# A nanobody against the strands of a putative DNA-binding protein

A glutamate stands out at this site on the target, a putative DNA-binding protein. It places a negative charge among several isoleucines, on a surface made mostly of β-strands.

Target sequence: MIKLTTELQPGKIFYHVCGVNRTETKAGEITRYIVASGTHDVELGMLGVYSRKSPFFNVICEYENYHGEIDSYSSERSAHDMGVFKPGEKRSVHNLNRGFWTREEAEQFIKELQENKFSDPDDQAFADGLTPAEDFRRQQEFMDSYLDSCDYDYYDFDDGEK

Starting nanobody: QVQLVETGGGLVQAGGSLRLSCATSGFTISNRWMGWYRQAPGKERELVASIYSEDLISYADSVKGRFTISRDNAKNTISLEMNSLKPDDTAVYYCNIISIFDGDDKNWGQGTQVTVSS

Residues are numbered sequentially along each chain, without an antibody numbering scheme. All structures here are predictions, and every verdict on binding is computed from their interfaces rather than measured.

The glutamate is target Glu62. It forms a salt bridge with binder Arg32 in CDR1 and hydrogen bonds with Ser99 and the backbone of Ile100 in CDR3. In CDR2, binder Tyr52 and Leu56 rest on the neighbouring surface. Each variant is compared with the baseline, the best design so far.

## CDR2 and the partners of Glu62

Leu56Met + Ser99Asp scores far below the baseline, which is the starting nanobody. Binder Leu56 lies against target Ala36 and Asn58, while Ser99 hydrogen-bonds to Glu62. The variant has no reliable pose, so its contacts are unknown. Methionine keeps the nonpolar character of leucine, making the likelier problem an aspartate placed beside another negative charge.

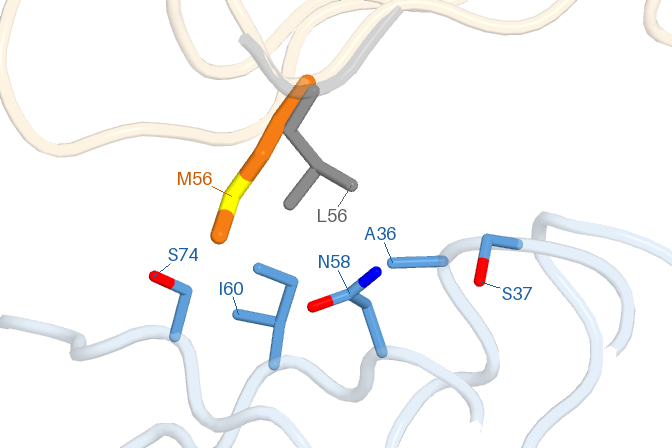
Leu56Met overlaid on the baseline pose near Ala36 and Asn58, with the old side chain gray, the new one orange and target residues blue. The close-ups each come from a single predicted structure, whose polar contacts are dashed; the description keeps to bonds found in a majority of the models.

With Tyr52Trp + Ser99Phe, the modelled interface deteriorates sharply. Binder Tyr52 packs against target Ile60, Tyr73 and Ser74 and hydrogen-bonds to Ser72. Tryptophan is bulkier and lacks its hydroxyl, while phenylalanine at 99 offers Glu62 no hydrogen bond. Either could explain why the prediction finds no dependable placement.

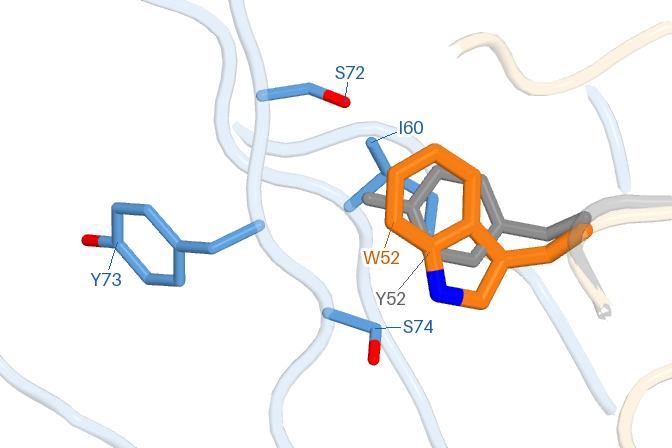
Tyr52Trp overlaid on the baseline pose beside target Ile60, Ser72, Tyr73 and Ser74.

Tyr52Asp + Ser99Lys is expected to hurt binding badly. Aspartate removes the ring that covers target Ile60. Lysine could in principle pair with Glu62, but it is much longer than serine and may not fit. The pose is too uncertain to test that idea.

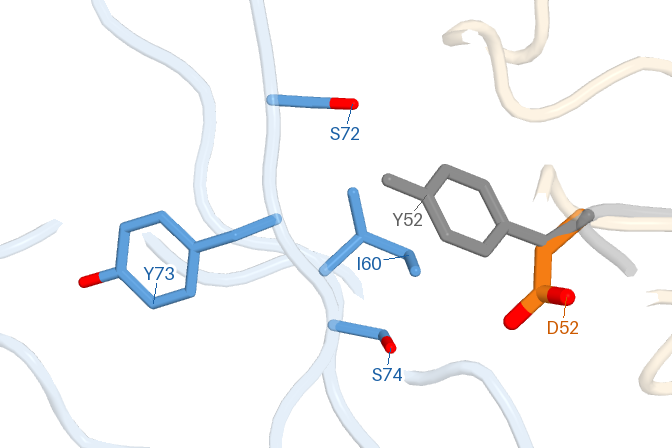
Tyr52Asp superimposed on the baseline pose, with target Ile60 and Ser72 to Ser74.

Arg32Asp + Leu56Arg also scores well below the baseline, with no trustworthy pose. Binder Arg32 normally pairs with Glu62 and leans on target Ile70, so aspartate would turn attraction into repulsion. Arginine at 56 also brings a charge to the small packing site at target Ala36.

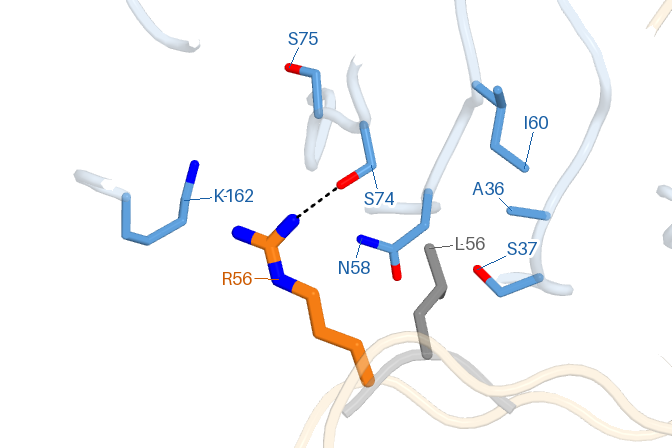
Leu56Arg among target Ala36, Ser37, Asn58, Ile60 and Ser74.

## CDR1 and the strand around Ser72

Asn31Ser + Ser99Tyr makes the modelled interface deteriorate greatly. Binder Asn31 hydrogen-bonds to target Asp71 and, through a backbone contact, to Ser72. Serine might fall short of Asp71, and tyrosine at 99 puts its hydroxyl far beyond the original position. With the pose unresolved, neither effect can be singled out.

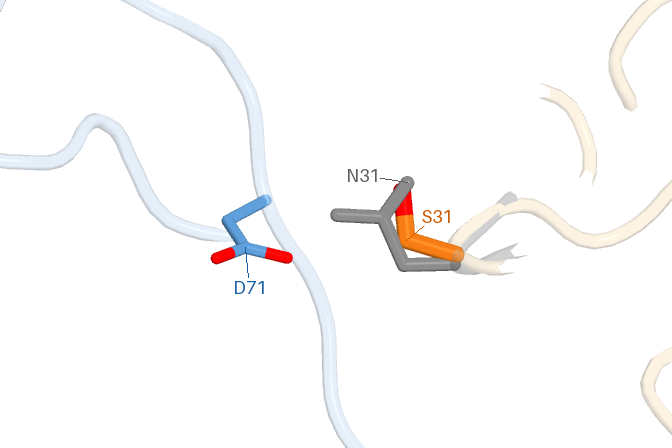
Asn31Ser overlaid on the baseline pose next to target Asp71.

Ser99Arg + Phe101Leu scores far below the baseline. Binder Phe101 covers target Glu62, Tyr63 and Ile70, and leucine offers less surface for that job. No convincing complex emerges. As with lysine, a positive charge at 99 is not enough, which suggests that size matters here.

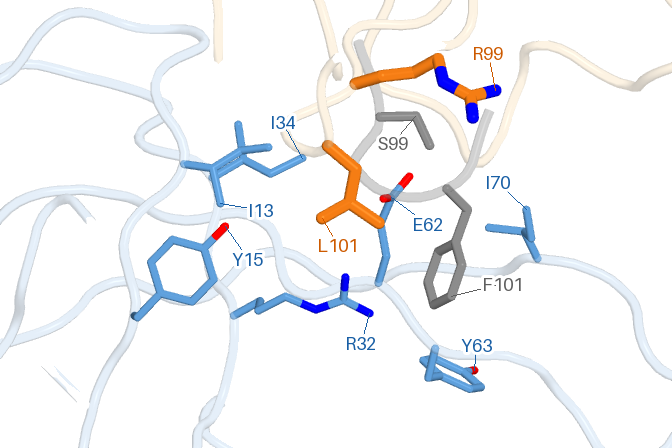
Ser99Arg + Phe101Leu laid onto the baseline pose around target Ile13, Ile34, Glu62, Tyr63 and Ile70.

With Asn31Thr + Leu56Phe, the modelled interface improves greatly. Binder Thr31 packs against target Asp71 in place of hydrogen-bonding to it, and keeps the backbone bond to Ser72. Phe56 retains Ala36 and Asn58 and also reaches Ser74. Nearby, binder Tyr52 trades its Ser74 contact and a bond to the Ser72 backbone for packing on Ser72. Binder Ile100 gains a backbone bond to target Arg32 and packing on Glu62. A closer overall fit may explain the gain, though neither edit is isolated. Both enter the baseline.

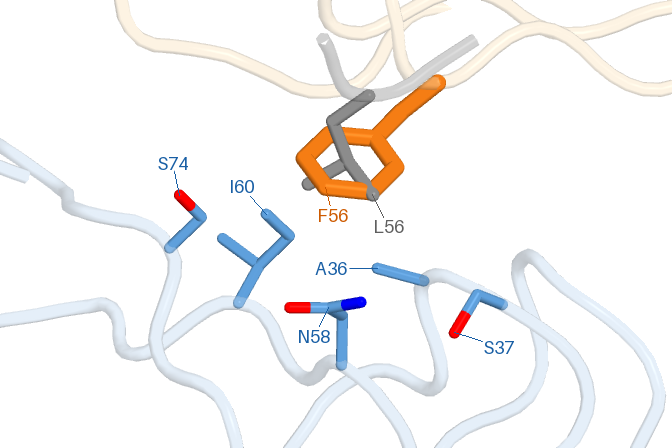
Leu56Phe beside target Ala36, Asn58 and Ser74.

## CDR3 and the isoleucine patch

Thr31Lys + Ile100Pro scores far below this new baseline. Binder Lys31 adds a salt bridge to target Asp71. Pro100 still packs against target Ile13, Arg32, Ile34 and Glu62, but the backbone hydrogen bond to Glu62 disappears. Proline has no amide hydrogen to donate and restricts the loop, plausibly costing more than the salt bridge supplies.

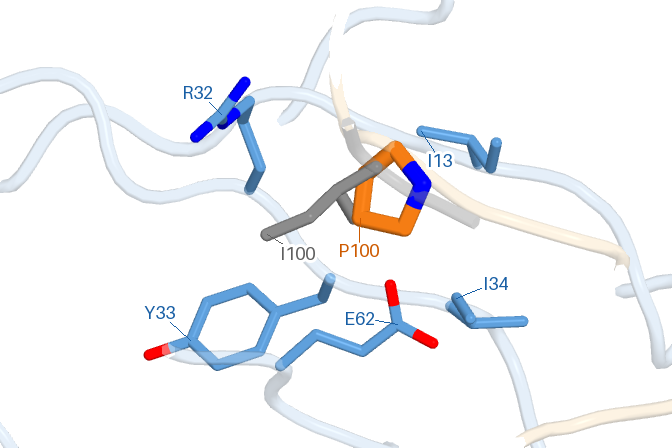
Ile100Pro against target Ile13, Arg32, Ile34 and Glu62.

Arg32Ile + Ile100His is expected to hurt severely, and the nanobody cannot be placed with confidence. Isoleucine at binder position 32 cannot form the salt bridge to Glu62. Histidine at 100 puts a polar ring against target Ile13 and Ile34, which may add to the damage.

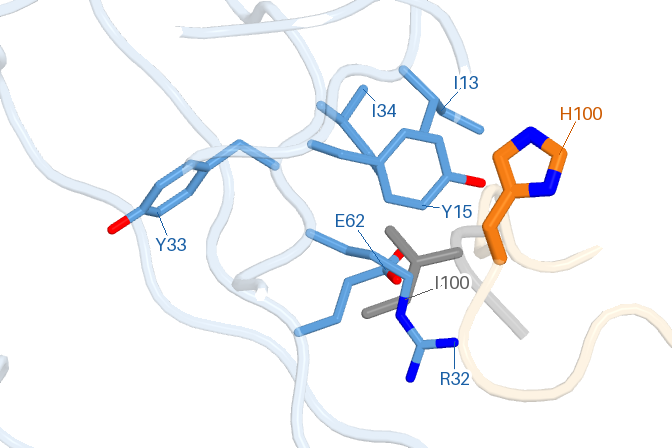
Ile100His near target Ile13, Arg32, Ile34 and Glu62.

## The surface around Ala36 and Ile60

Trp33Met + Phe56Leu scores above the baseline. Binder Trp33 packs against target Pro10, Gly11, Ile34, Ala36 and Ile60, whereas Met33 only grazes this area. The restored Leu56 keeps Ala36 and Asn58 and gives up Ser74, which binder Tyr52 regains. Smaller side chains may let the loops settle more comfortably, but the contacts alone do not explain the gain. Both edits are kept, so the baseline now has Thr31, Met33 and the original Leu56.

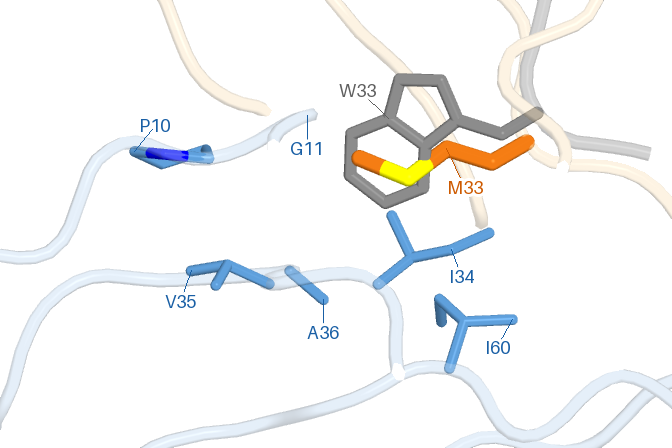
Trp33Met facing target Pro10, Gly11, Ile34, Val35, Ala36 and Ile60.

Under Leu56Asn + Ile100Leu, the modelled interface deteriorates. Binder Asn56 makes only faint contact with target Ala36, Asn58 and Ser74. Leu100 keeps the contacts of isoleucine and adds packing on target Tyr33 and a backbone bond to target Arg32. Lost packing at 56 is a possible cause, but the changed branching at 100 could also matter.

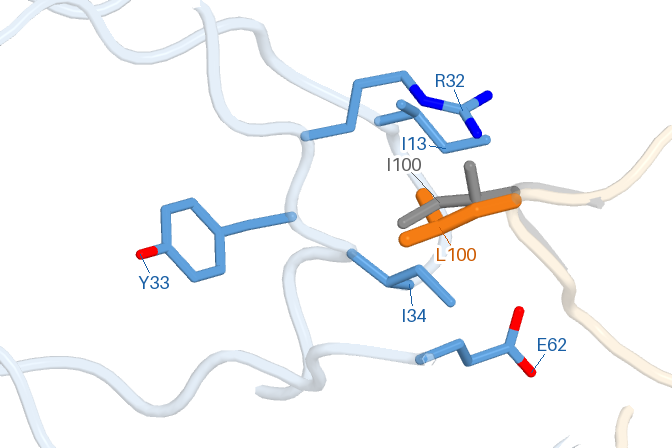
Ile100Leu beside target Ile13, Arg32, Tyr33, Ile34 and Glu62.

## Glu62, Ile70 and their surroundings

Arg32Phe + Tyr52Lys scores far below the baseline and yields no credible pose. Phenylalanine might still cover target Ile70 but cannot balance the charge of Glu62. Lysine removes the ring and hydroxyl with which binder Tyr52 engages target Ile60 and Ser72 to Ser74.

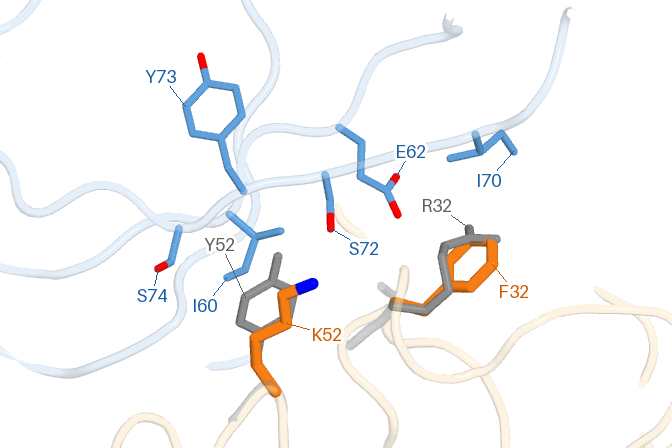
Arg32Phe + Tyr52Lys overlaid on the baseline pose near target Ile60, Glu62, Ile70 and Ser72 to Ser74.

Arg32Lys + Ser99Asn is expected to hurt a great deal. Binder Lys32 keeps the positive charge, yet leaves Glu62 and hydrogen-bonds to the backbone of target Ile70. Asn99 merely brushes target Ile13, Ile34 and Glu62. Two chemically mild edits thus remove both side-chain bonds to the glutamate.

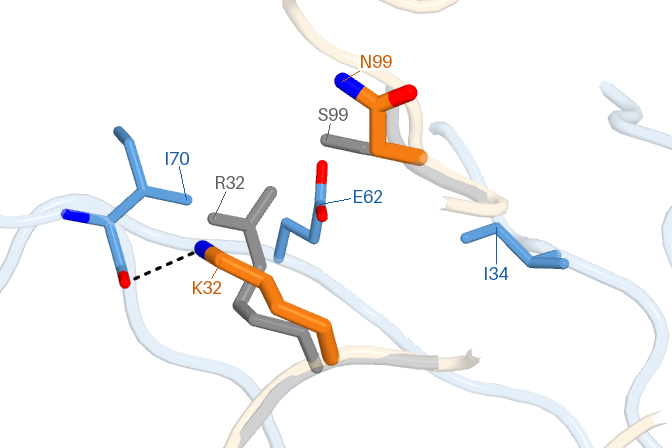
Arg32Lys + Ser99Asn with target Ile34, Glu62 and Ile70.

The modelled interface also deteriorates steeply with Arg32Lys + Ser99Ala. Binder Lys32 now hardly reaches target Ile70, and Ala99 has no hydroxyl for Glu62. New packing of binder Met33 on target Ile60 does not compensate. Since alanine is smaller than serine, crowding is unlikely to explain every loss at 99, and the hydrogen bond itself probably matters.

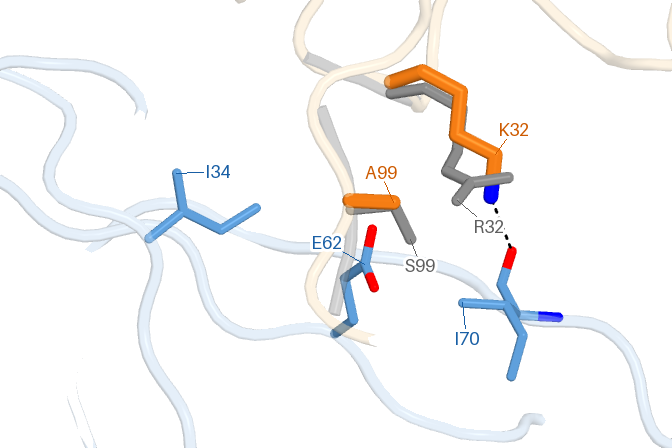
Arg32Lys + Ser99Ala near target Ile34, Glu62 and Ile70.

Leu56Gly + Ile100Tyr scores about level with the baseline. Binder Gly56 gives up the packing of leucine. Tyr100 keeps the contacts of isoleucine and adds packing on target Tyr33 and hydrogen bonds involving the backbone at target Arg32 and Glu62. Binder Met33 settles onto target Pro10, Gly11 and Ile34, while Tyr52 loses its packing on Ser72 and one bond to it. Gains and losses may cancel, and the baseline is unchanged.

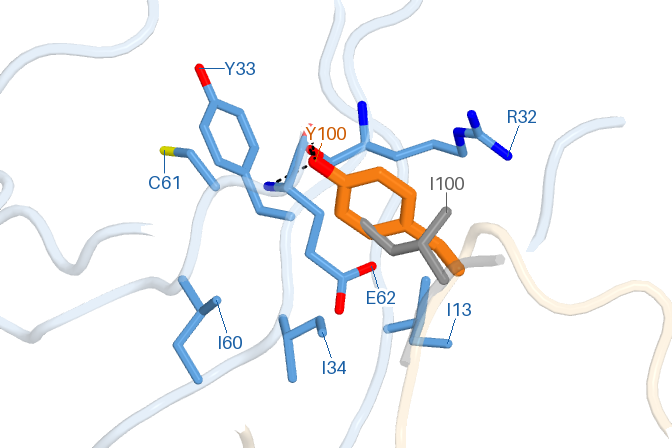
Ile100Tyr among target Ile13, Arg32, Tyr33, Ile34 and Glu62.

Arg32Lys + Asp102Asn scores below the baseline. Binder position 102 only skims target Ile70 before and after the edit, while Lys32 again exchanges the Glu62 salt bridge for a bond to the Ile70 backbone. This suggests that the broad guanidinium group of arginine suits the site better than lysine does. The drop is milder than in the lysine variants that also replace Ser99, consistent with serine making its own contribution.

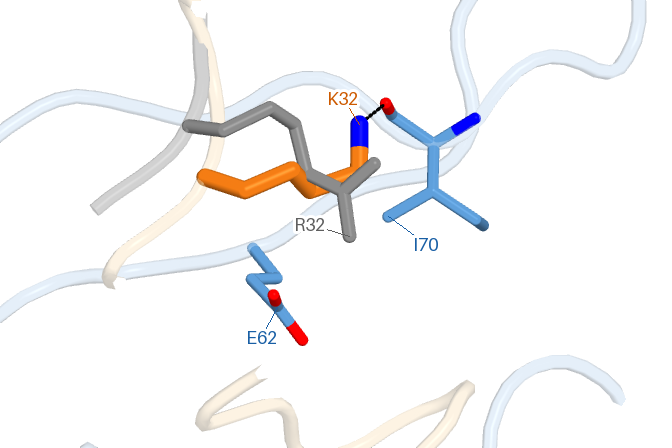
Arg32Lys beside target Glu62 and Ile70.

## What this target wants

The best design carries Asn31Thr + Trp33Met. It scores far above the starting nanobody, and its interface is predicted with confidence.

Final nanobody: QVQLVETGGGLVQAGGSLRLSCATSGFTISTRMMGWYRQAPGKERELVASIYSEDLISYADSVKGRFTISRDNAKNTISLEMNSLKPDDTAVYYCNIISIFDGDDKNWGQGTQVTVSS

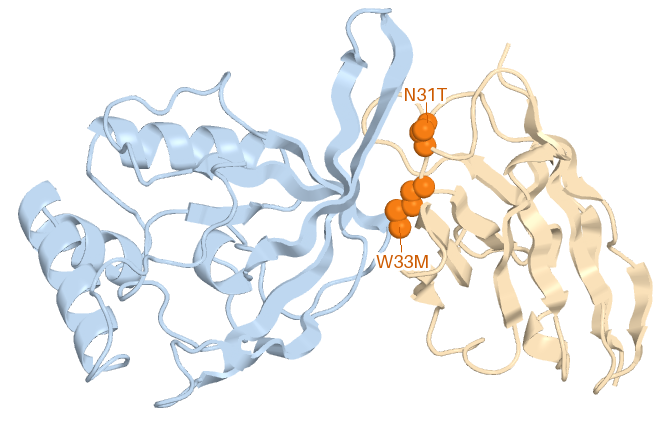
The final complex, with the target pale blue, the binder pale orange and the side chains at positions 31 and 33 as orange spheres.

The predictions favor a binder that meets target Glu62 with arginine at 32, the small hydroxyl of serine at 99 and a backbone able to donate a hydrogen bond at 100. Every variant that replaces Arg32 or Ser99 scores lower, although each also carries a second edit.

Around that polar core, the models favor tyrosine at binder position 52 for target Ile60 and Ser72 to Ser74, and retain Phe101 over Tyr63 and Ile70. Position 100 needs a largely nonpolar side chain for target Ile13 and Ile34, with isoleucine favored and tyrosine a possible alternative. Threonine at 31 and methionine at 33 belong to the best combination, while 56 accommodates leucine or phenylalanine.

The predictions argue against acidic residues facing Glu62, bulky residues at 99, proline at 100 and lysine as a substitute for arginine at 32. They favor preserving the bonds to Glu62 over adding contacts elsewhere.